# Designing a minibinder against an Imm44 family immunity protein

The site chosen on this Imm44 family immunity protein presents opposite charges close together. Its helices carry a cluster of arginines, while the neighbouring strands mix acidic, basic and hydrophobic side chains. A binder must cover the nonpolar surface while compensating the charged groups that it takes out of water.

Target sequence: MKLWIGAEIEADIGDQFRNVRRCVVDTINSYIDFREYDLGVESWDCIAIVRDDDCFPEKFVLNRKNGDMDFRIRIDYSKFKSGDRYEQKRLIFEMLEKSLLMLKEKNHNNGIDALLSDIKSIWSSIEK

Starting binder, 64 residues: SLDLSKYTKQEQHNILMAIERQQDDGISEDRAIKIVEQIYDDNGGKIDAFDFHQAVKEAIREEQ

Backbone model:
Amino acid sequence: MKLWIGAEIEADIGDQFRNVRRCVVDTINSYIDFREYDLGVESWDCIAIVRDDDCFPEKFVLNRKNGDMDFRIRIDYSKFKSGDRYEQKRLIFEMLEKSLLMLKEKNHNNGIDALLSDIKSIWSSIEK
Amino acid sequence: SLDLSKYTKQEQHNILMAIERQQDDGISEDRAIKIVEQIYDDNGGKIDAFDFHQAVKEAIREEQ
């Protein structure tokens, strides 16, 4: 099981978002062994909405049969576009924290708070 | 091989990320490309990224 991030994204920031989010995914997966956390799910897939419109509402789908957890969560397009690399990573980490808080509303597994705490620690250790 | 020139820039980003998603799960590049391209083309580019990624995952599971 690994974290993955996709997007519904504006074309002008697409290359930049793909690069920055790949960096975040690789960083988290290098520090975290998701098998050590009791999350009640088998996958963590986040679709970021990074668009200059409101066409795509946020949503969360948990498939209890296969353990897929799929999120669609908005990242502020203007902040992402104008941000430096540090700020762009911060916005992505905030999306990931929100996804775990949304999972916590549905699942009472002990590992969710531990993972949330560890994600926050990884972010705090990143130099600006 | 994948021909990205027939897709818009936004479509290219969605397609590349979906292929990458499957490769992260250990699916071969050739298999990931075929399934991703087929599903995207079958929907005429009208499928959003959320539904697209779910459809790709389901198609790969059905082959297994």

Each variant was made from the working design, the highest-ranked sequence up to that point, and compared with it. All mutations are in the binder. The structures and outcomes described here are computed predictions, and none was checked by experiment.

## M17H and E20A

In binder helix 1, M17 lay against target G6, A7, R18 and R21, while E20 formed salt bridges with target R21 and R22. Replacing both gave a large predicted loss, and the complex could no longer be modelled reliably. Removing a flexible nonpolar chain together with a counter-charge for the arginines probably undermined this helix's hold.

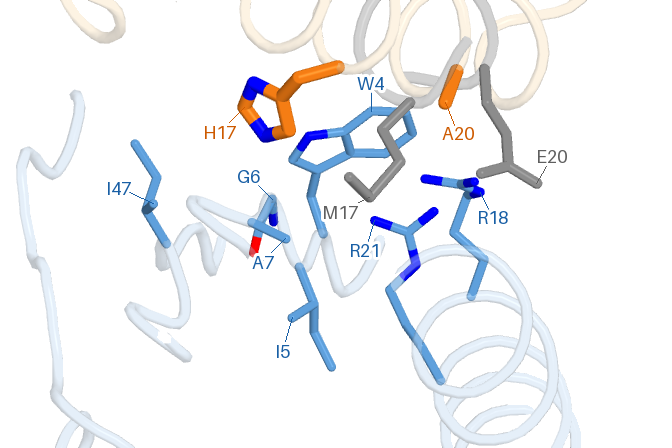
M17H and E20A near target G6, A7, R18 and R21, with old side chains in gray, new ones in orange and target residues in blue. In every panel, a dashed line is a polar contact in that particular model; the discussion ignores those that don't recur across predictions.

## E20W and K57Y

This variant put aromatic rings in place of E20, partner of the target arginines, and helix 3 residue K57, which paired with target D45, D68 and D70. The predicted loss was again large, with no dependable binding arrangement. Neither ring carries a charge, so both oppositely charged patches probably went uncompensated.

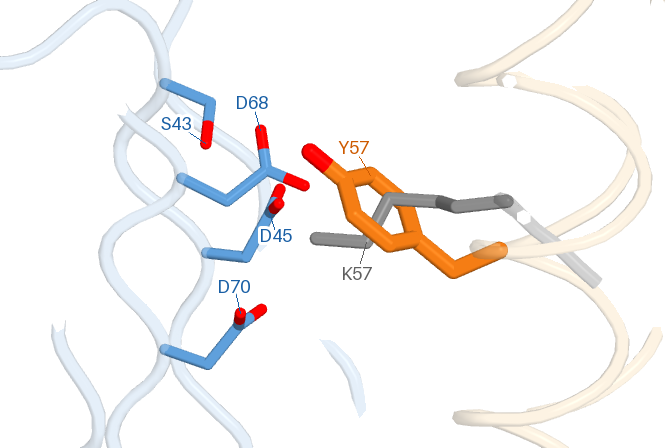
K57Y overlaid on the working design's pose, beside target S43, D45, D68 and D70.

## Q10D, Q54R and K57R

Binder Q10 touched target A11 and hydrogen-bonded to the backbone of target I9. Q54 hydrogen-bonded to target D70, and K57 faced the aspartate cluster. Together the mutations produced a predicted gain, and this variant became the working design.

D10 bonded to the backbone of target A11 and formed a salt bridge with target R51. R54 made an ion pair with target D70, while R57 kept the lysine's partners. Better charge matching is a plausible explanation, although no single mutation can be credited.

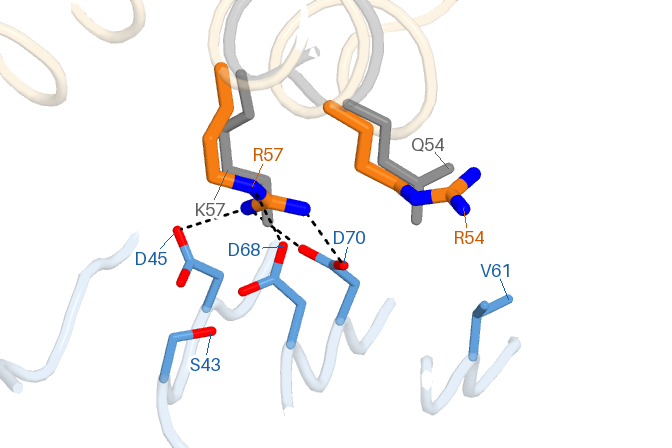
K57R and Q54R with target S43, D45, V61, D68 and D70.

## R21M and A49K

Binder R21 rested on target W4 and paired with target D45. A49, in helix 3, touched target E8 and hydrogen-bonded to it through its own backbone. The result was a predicted loss.

M21 retained the tryptophan contact but could not form the salt bridge. K49 paired with target E8, yet lost the backbone bond and came near the positive target R51. The new ion pair apparently did not repay these costs.

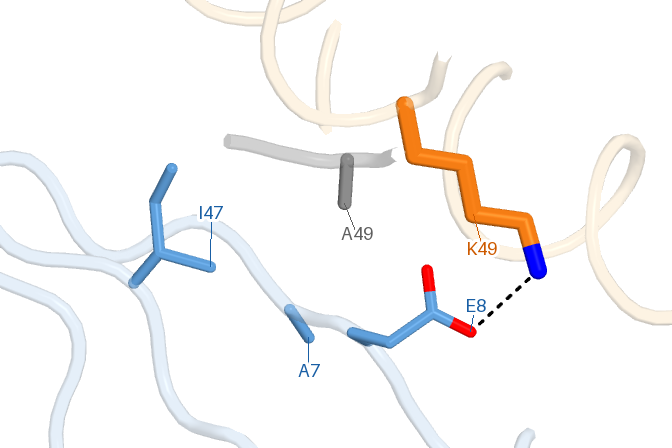
A49K beside target A7, E8 and I47.

## D10Y and A49H

Binder D10 linked target R51 and the A11 backbone, and A49 sat against target E8. Introducing rings at both positions led to a predicted loss.

Y10 contacted target I9, E10 and R51, and H49 hydrogen-bonded to target E8. The salt bridge at position 10 and the backbone bond at 49 were gone, however, which suggests that broader contact was a poor substitute for them.

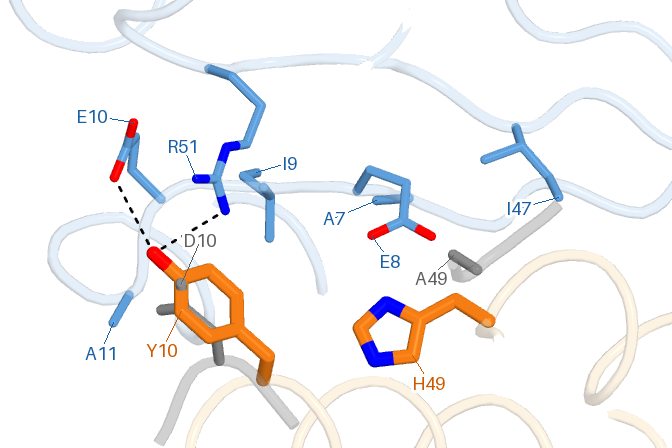
D10Y and A49H among target A7, E8, I9, E10, A11 and R51.

## D24A and R54I

In helix 1, D24 touched target W4 and paired with target R22. In helix 3, R54 paired with target D70. A large predicted loss followed their replacement.

A24 still touched the tryptophan and made a backbone bond to target K2, while I54 remained against D70. Each had lost its salt bridge, so the likely cost was leaving charged target groups beside nonpolar side chains.

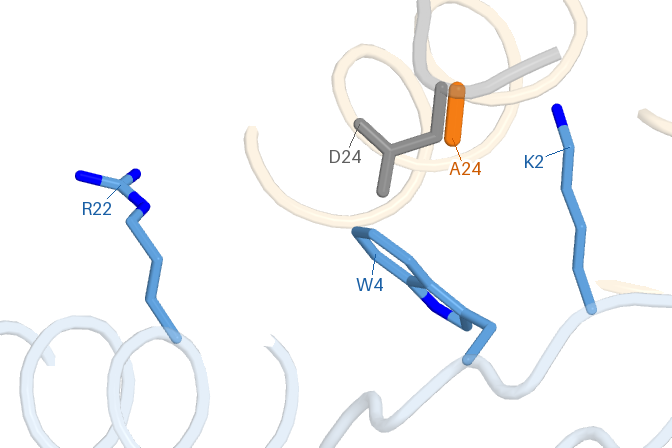
D24A with target K2, W4 and R22.

## H13F and D48E

Binder H13 contacted target I9, A11, G14, D15 and R18. The loop residue D48 lay on target F56 and paired with target R72, close to the like-charged target E8. This combination brought a predicted gain and was carried forward as the working design.

F13 settled against target A7, I9 and G14, a nonpolar patch that probably suits phenylalanine better than histidine. E48 kept the aspartate's contacts, and binder D25 gained a salt bridge with target K2. The share due to each mutation remained unknown.

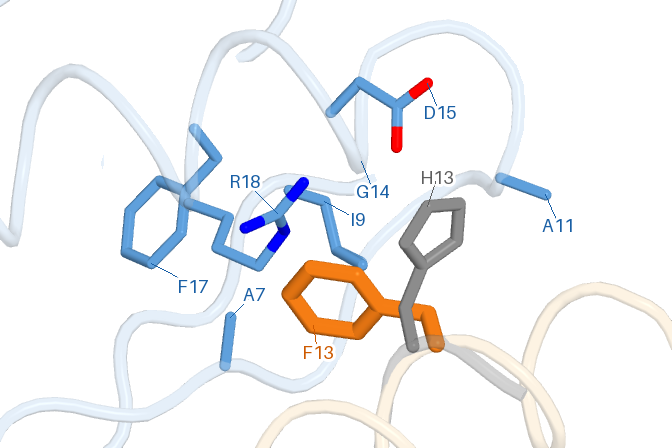
H13F near target A7, I9, A11, G14, D15 and R18.

## L16E, F50Y and R57Y

Binder L16 had no persistent target contact at this stage. F50 was surrounded by target I47, K59, V61, D70, F71 and R72, and R57 engaged the aspartate cluster. Changing all three caused a large predicted loss and left the binder's placement uncertain. A hydroxyl may be hard to accommodate at position 50, but removing the charge at 57 could also explain the result.

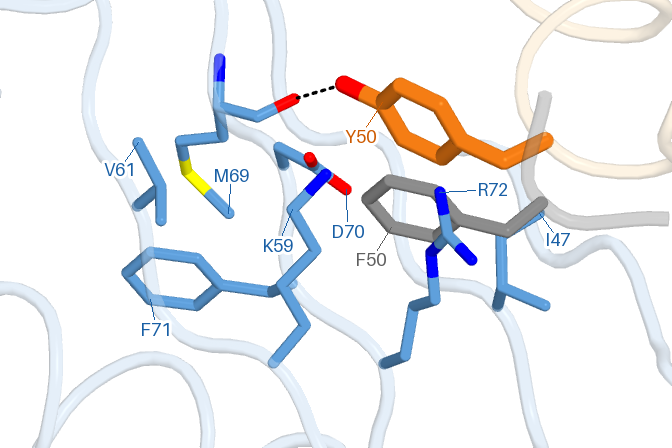
F50Y among target I47, K59, V61, D70, F71 and R72.

## E48Y and R57H

Binder E48 paired with target R72 and touched target F56, while R57 bridged target D45, D68 and D70. The predicted loss from this pair was large.

Y48 kept only the F56 contact, and H57 only a hydrogen bond to target D68. Histidine is shorter than arginine and mostly neutral, so it probably could not serve the whole cluster. Binder D10 also lost its target bonds.

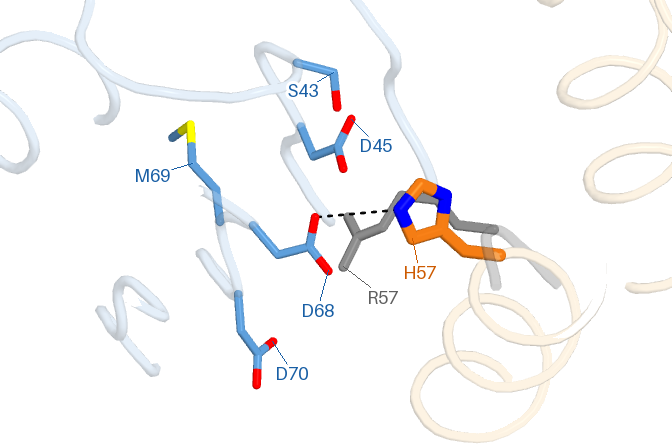
R57H beside target S43, D45, D68 and D70.

## F13M, R21Q and E58Q

Binder F13 covered target A7, I9 and G14, and binder R21 contacted target W4 and D45. E58, in helix 3, lay near the like-charged target D68. These mutations gave a large predicted loss.

M13 touched only target G14 and D15. Q21 stayed on W4 and hydrogen-bonded to target R21, but no longer paired with D45, and Q58 made no lasting contact. Any relief of repulsion at 58 was apparently outweighed by poorer packing and lost ion pairs, including that of binder R57 with target D70.

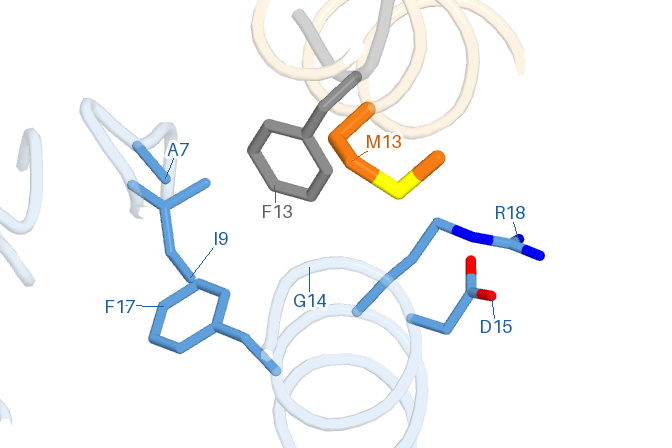
F13M near target A7, I9, G14 and D15.

## E11Q and L16I

Neither E11 nor L16, both in binder helix 1, touched the target consistently. The variant showed a predicted gain and became the working design.

I16 now leaned on target R18, whose aliphatic stem offers some nonpolar surface, while Q11 remained out of contact. The added packing may have helped, but the contacts explain the gain only in part.

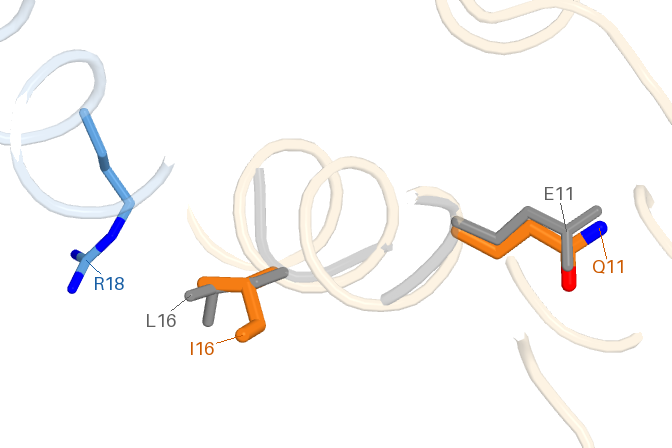
L16I and E11Q, shown with target R18.

## F13L and F50W

Binder F13 lay over target A7, I9 and G14, and F50 occupied the site lined by target I47 and V61. Exchanging them for other hydrophobic residues resulted in a predicted loss.

L13 reached target R18 but gave up A7. W50 kept most of the phenylalanine's neighbours, but lost target I47 and the backbone bond to target E8. Shape therefore seemed to matter, beyond hydrophobicity alone.

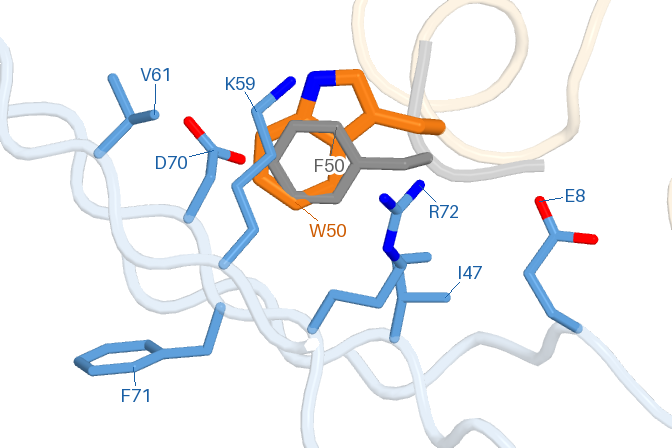
F50W with target E8, I47, K59, V61, F71 and R72.

## F13V, E20L and D24L

All three mutations lay in helix 1, where F13 covered the nonpolar patch, E20 paired with target R18, R21 and R22, and D24 also paired with R22. The outcome was a large predicted loss, without a trustworthy model of the complex. Leucines cannot neutralize arginines, and valine probably covers too little of the patch.

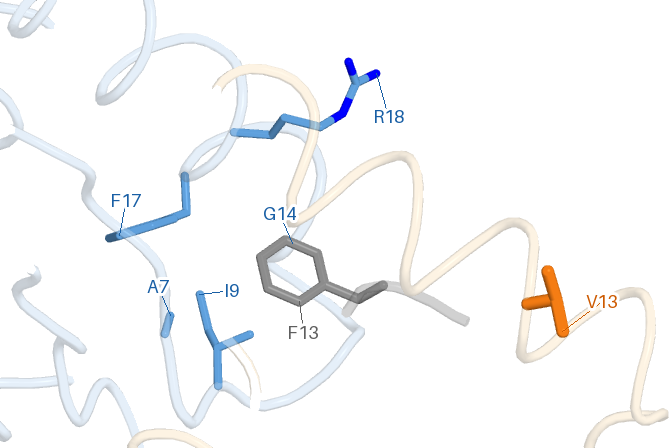
F13V overlaid on the working design's pose, near target A7, I9, G14, F17 and R18.

## N14Y and H53N

Binder N14 only grazed target A7, whereas H53, in helix 3, lay against target W4 and I47. Here the predicted loss was large.

Y14 gained a hydrogen bond to target E8, but N53 lost the tryptophan, and binder F50 lost contact with target I47. The histidine ring may have supported packing across the target's strands, although the tyrosine could also have disturbed the fit.

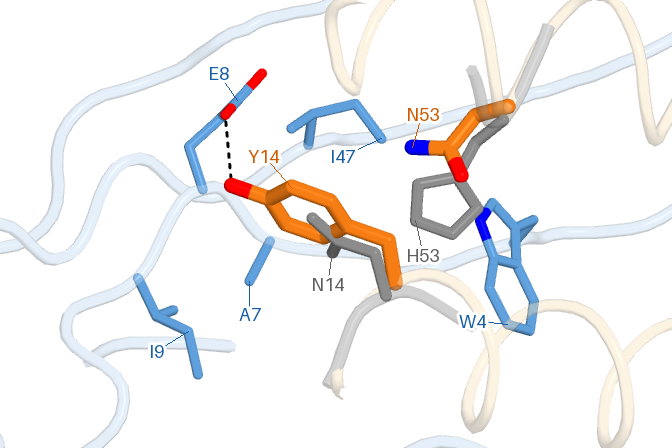
H53N and N14Y with target W4, A7, E8, I9 and I47.

## D25L, F50P and R57G

Binder D25 paired with target K2, F50 filled its site beside target V61, and R57 bridged the aspartates. Replacing them produced a large predicted loss.

L25 merely touched the lysine, P50 reached only target E8, I47 and R72, and G57 had no stable partner. Besides removing ion pairs and packing, the mutations may have weakened helix 3, since glycine and proline often destabilize helices.

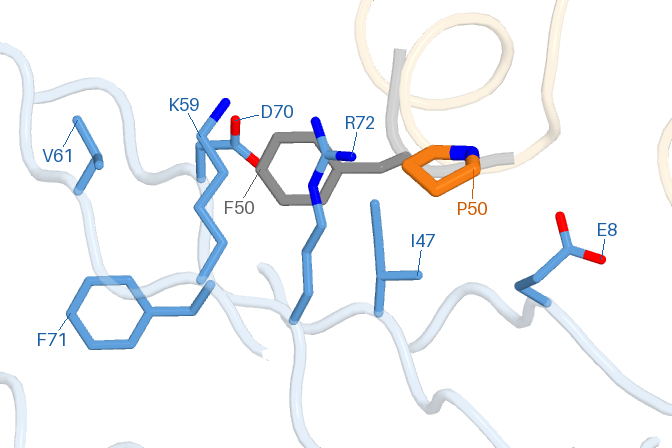
F50P among target E8, I47, K59, V61, F71 and R72.

## R57N and R61H

Binder R57 paired with target D45, D68 and D70. One helical turn further on, R61 paired with target D68 and hydrogen-bonded to target S43. This variant also incurred a large predicted loss.

N57 hydrogen-bonded to target D45 and D68, and H61 to D68. Neutral hydrogen bonds apparently could not replace positive charge against such an acidic patch.

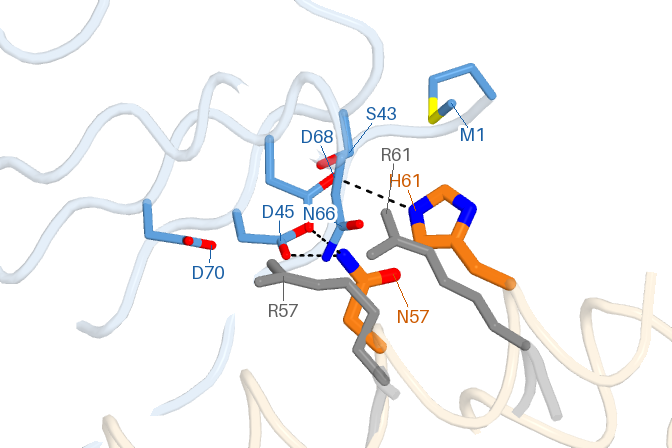
R57N and R61H beside target S43, D45, N66, D68 and D70.

## K9I and R54N

Binder K9, in helix 1, made only marginal contact with target A11, while R54 lay along target D70 and paired with it. The mutations led to a large predicted loss.

I9 remained peripheral, N54 scarcely reached D70, and binder D10 and F50 lost hydrogen bonds to the target. As with isoleucine at 54, the missing salt bridge was a likely cause, though neither replacement was tested alone.

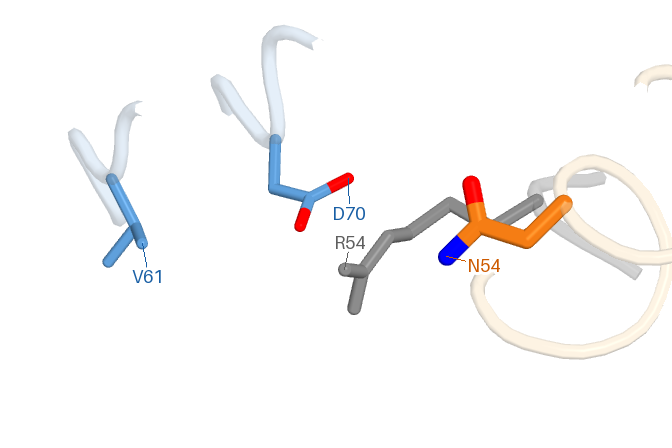
R54N with target V61 and D70.

## The final design

The best design overall carried Q10D, E11Q, H13F, L16I, D48E, Q54R and K57R. It represented a large predicted gain over the starting binder, and its interface was modelled with confidence.

Final sequence: SLDLSKYTKDQQFNIIMAIERQQDDGISEDRAIKIVEQIYDDNGGKIEAFDFHRAVREAIREEQ

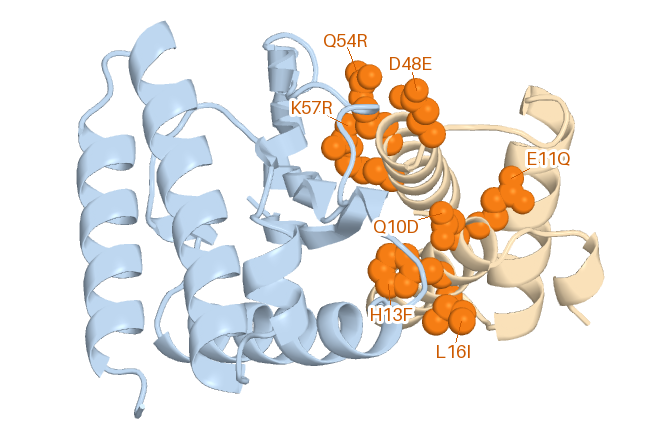
The final complex, with the target in pale blue, the binder in pale orange and side chains that differ from the start as orange spheres.

## What the target wants from a binder

The predictions favor a binder that answers each charged patch with the opposite charge. In helix 1, this means acids at 20 and 24 for the target's helical arginines, at 10 for target R51 and at 25 for target K2. An acid at loop position 48 serves target R72. Arginines at binder positions 21, 54, 57 and 61 meet the patch formed by target D45, D68 and D70.

For packing, the models favor phenylalanine at 13, over target A7, I9 and G14, and at 50, against target I47, V61 and F71. Binder M17 and H53 cover target W4, I16 rests on target R18, and a small residue at 49 appears to preserve the backbone bond to target E8.

The predictions argue against trading salt bridges for neutral contacts, especially at 20, 54 and 57, and against resizing the phenylalanines. Because every variant combined mutations, these preferences are inferences from recurring patterns.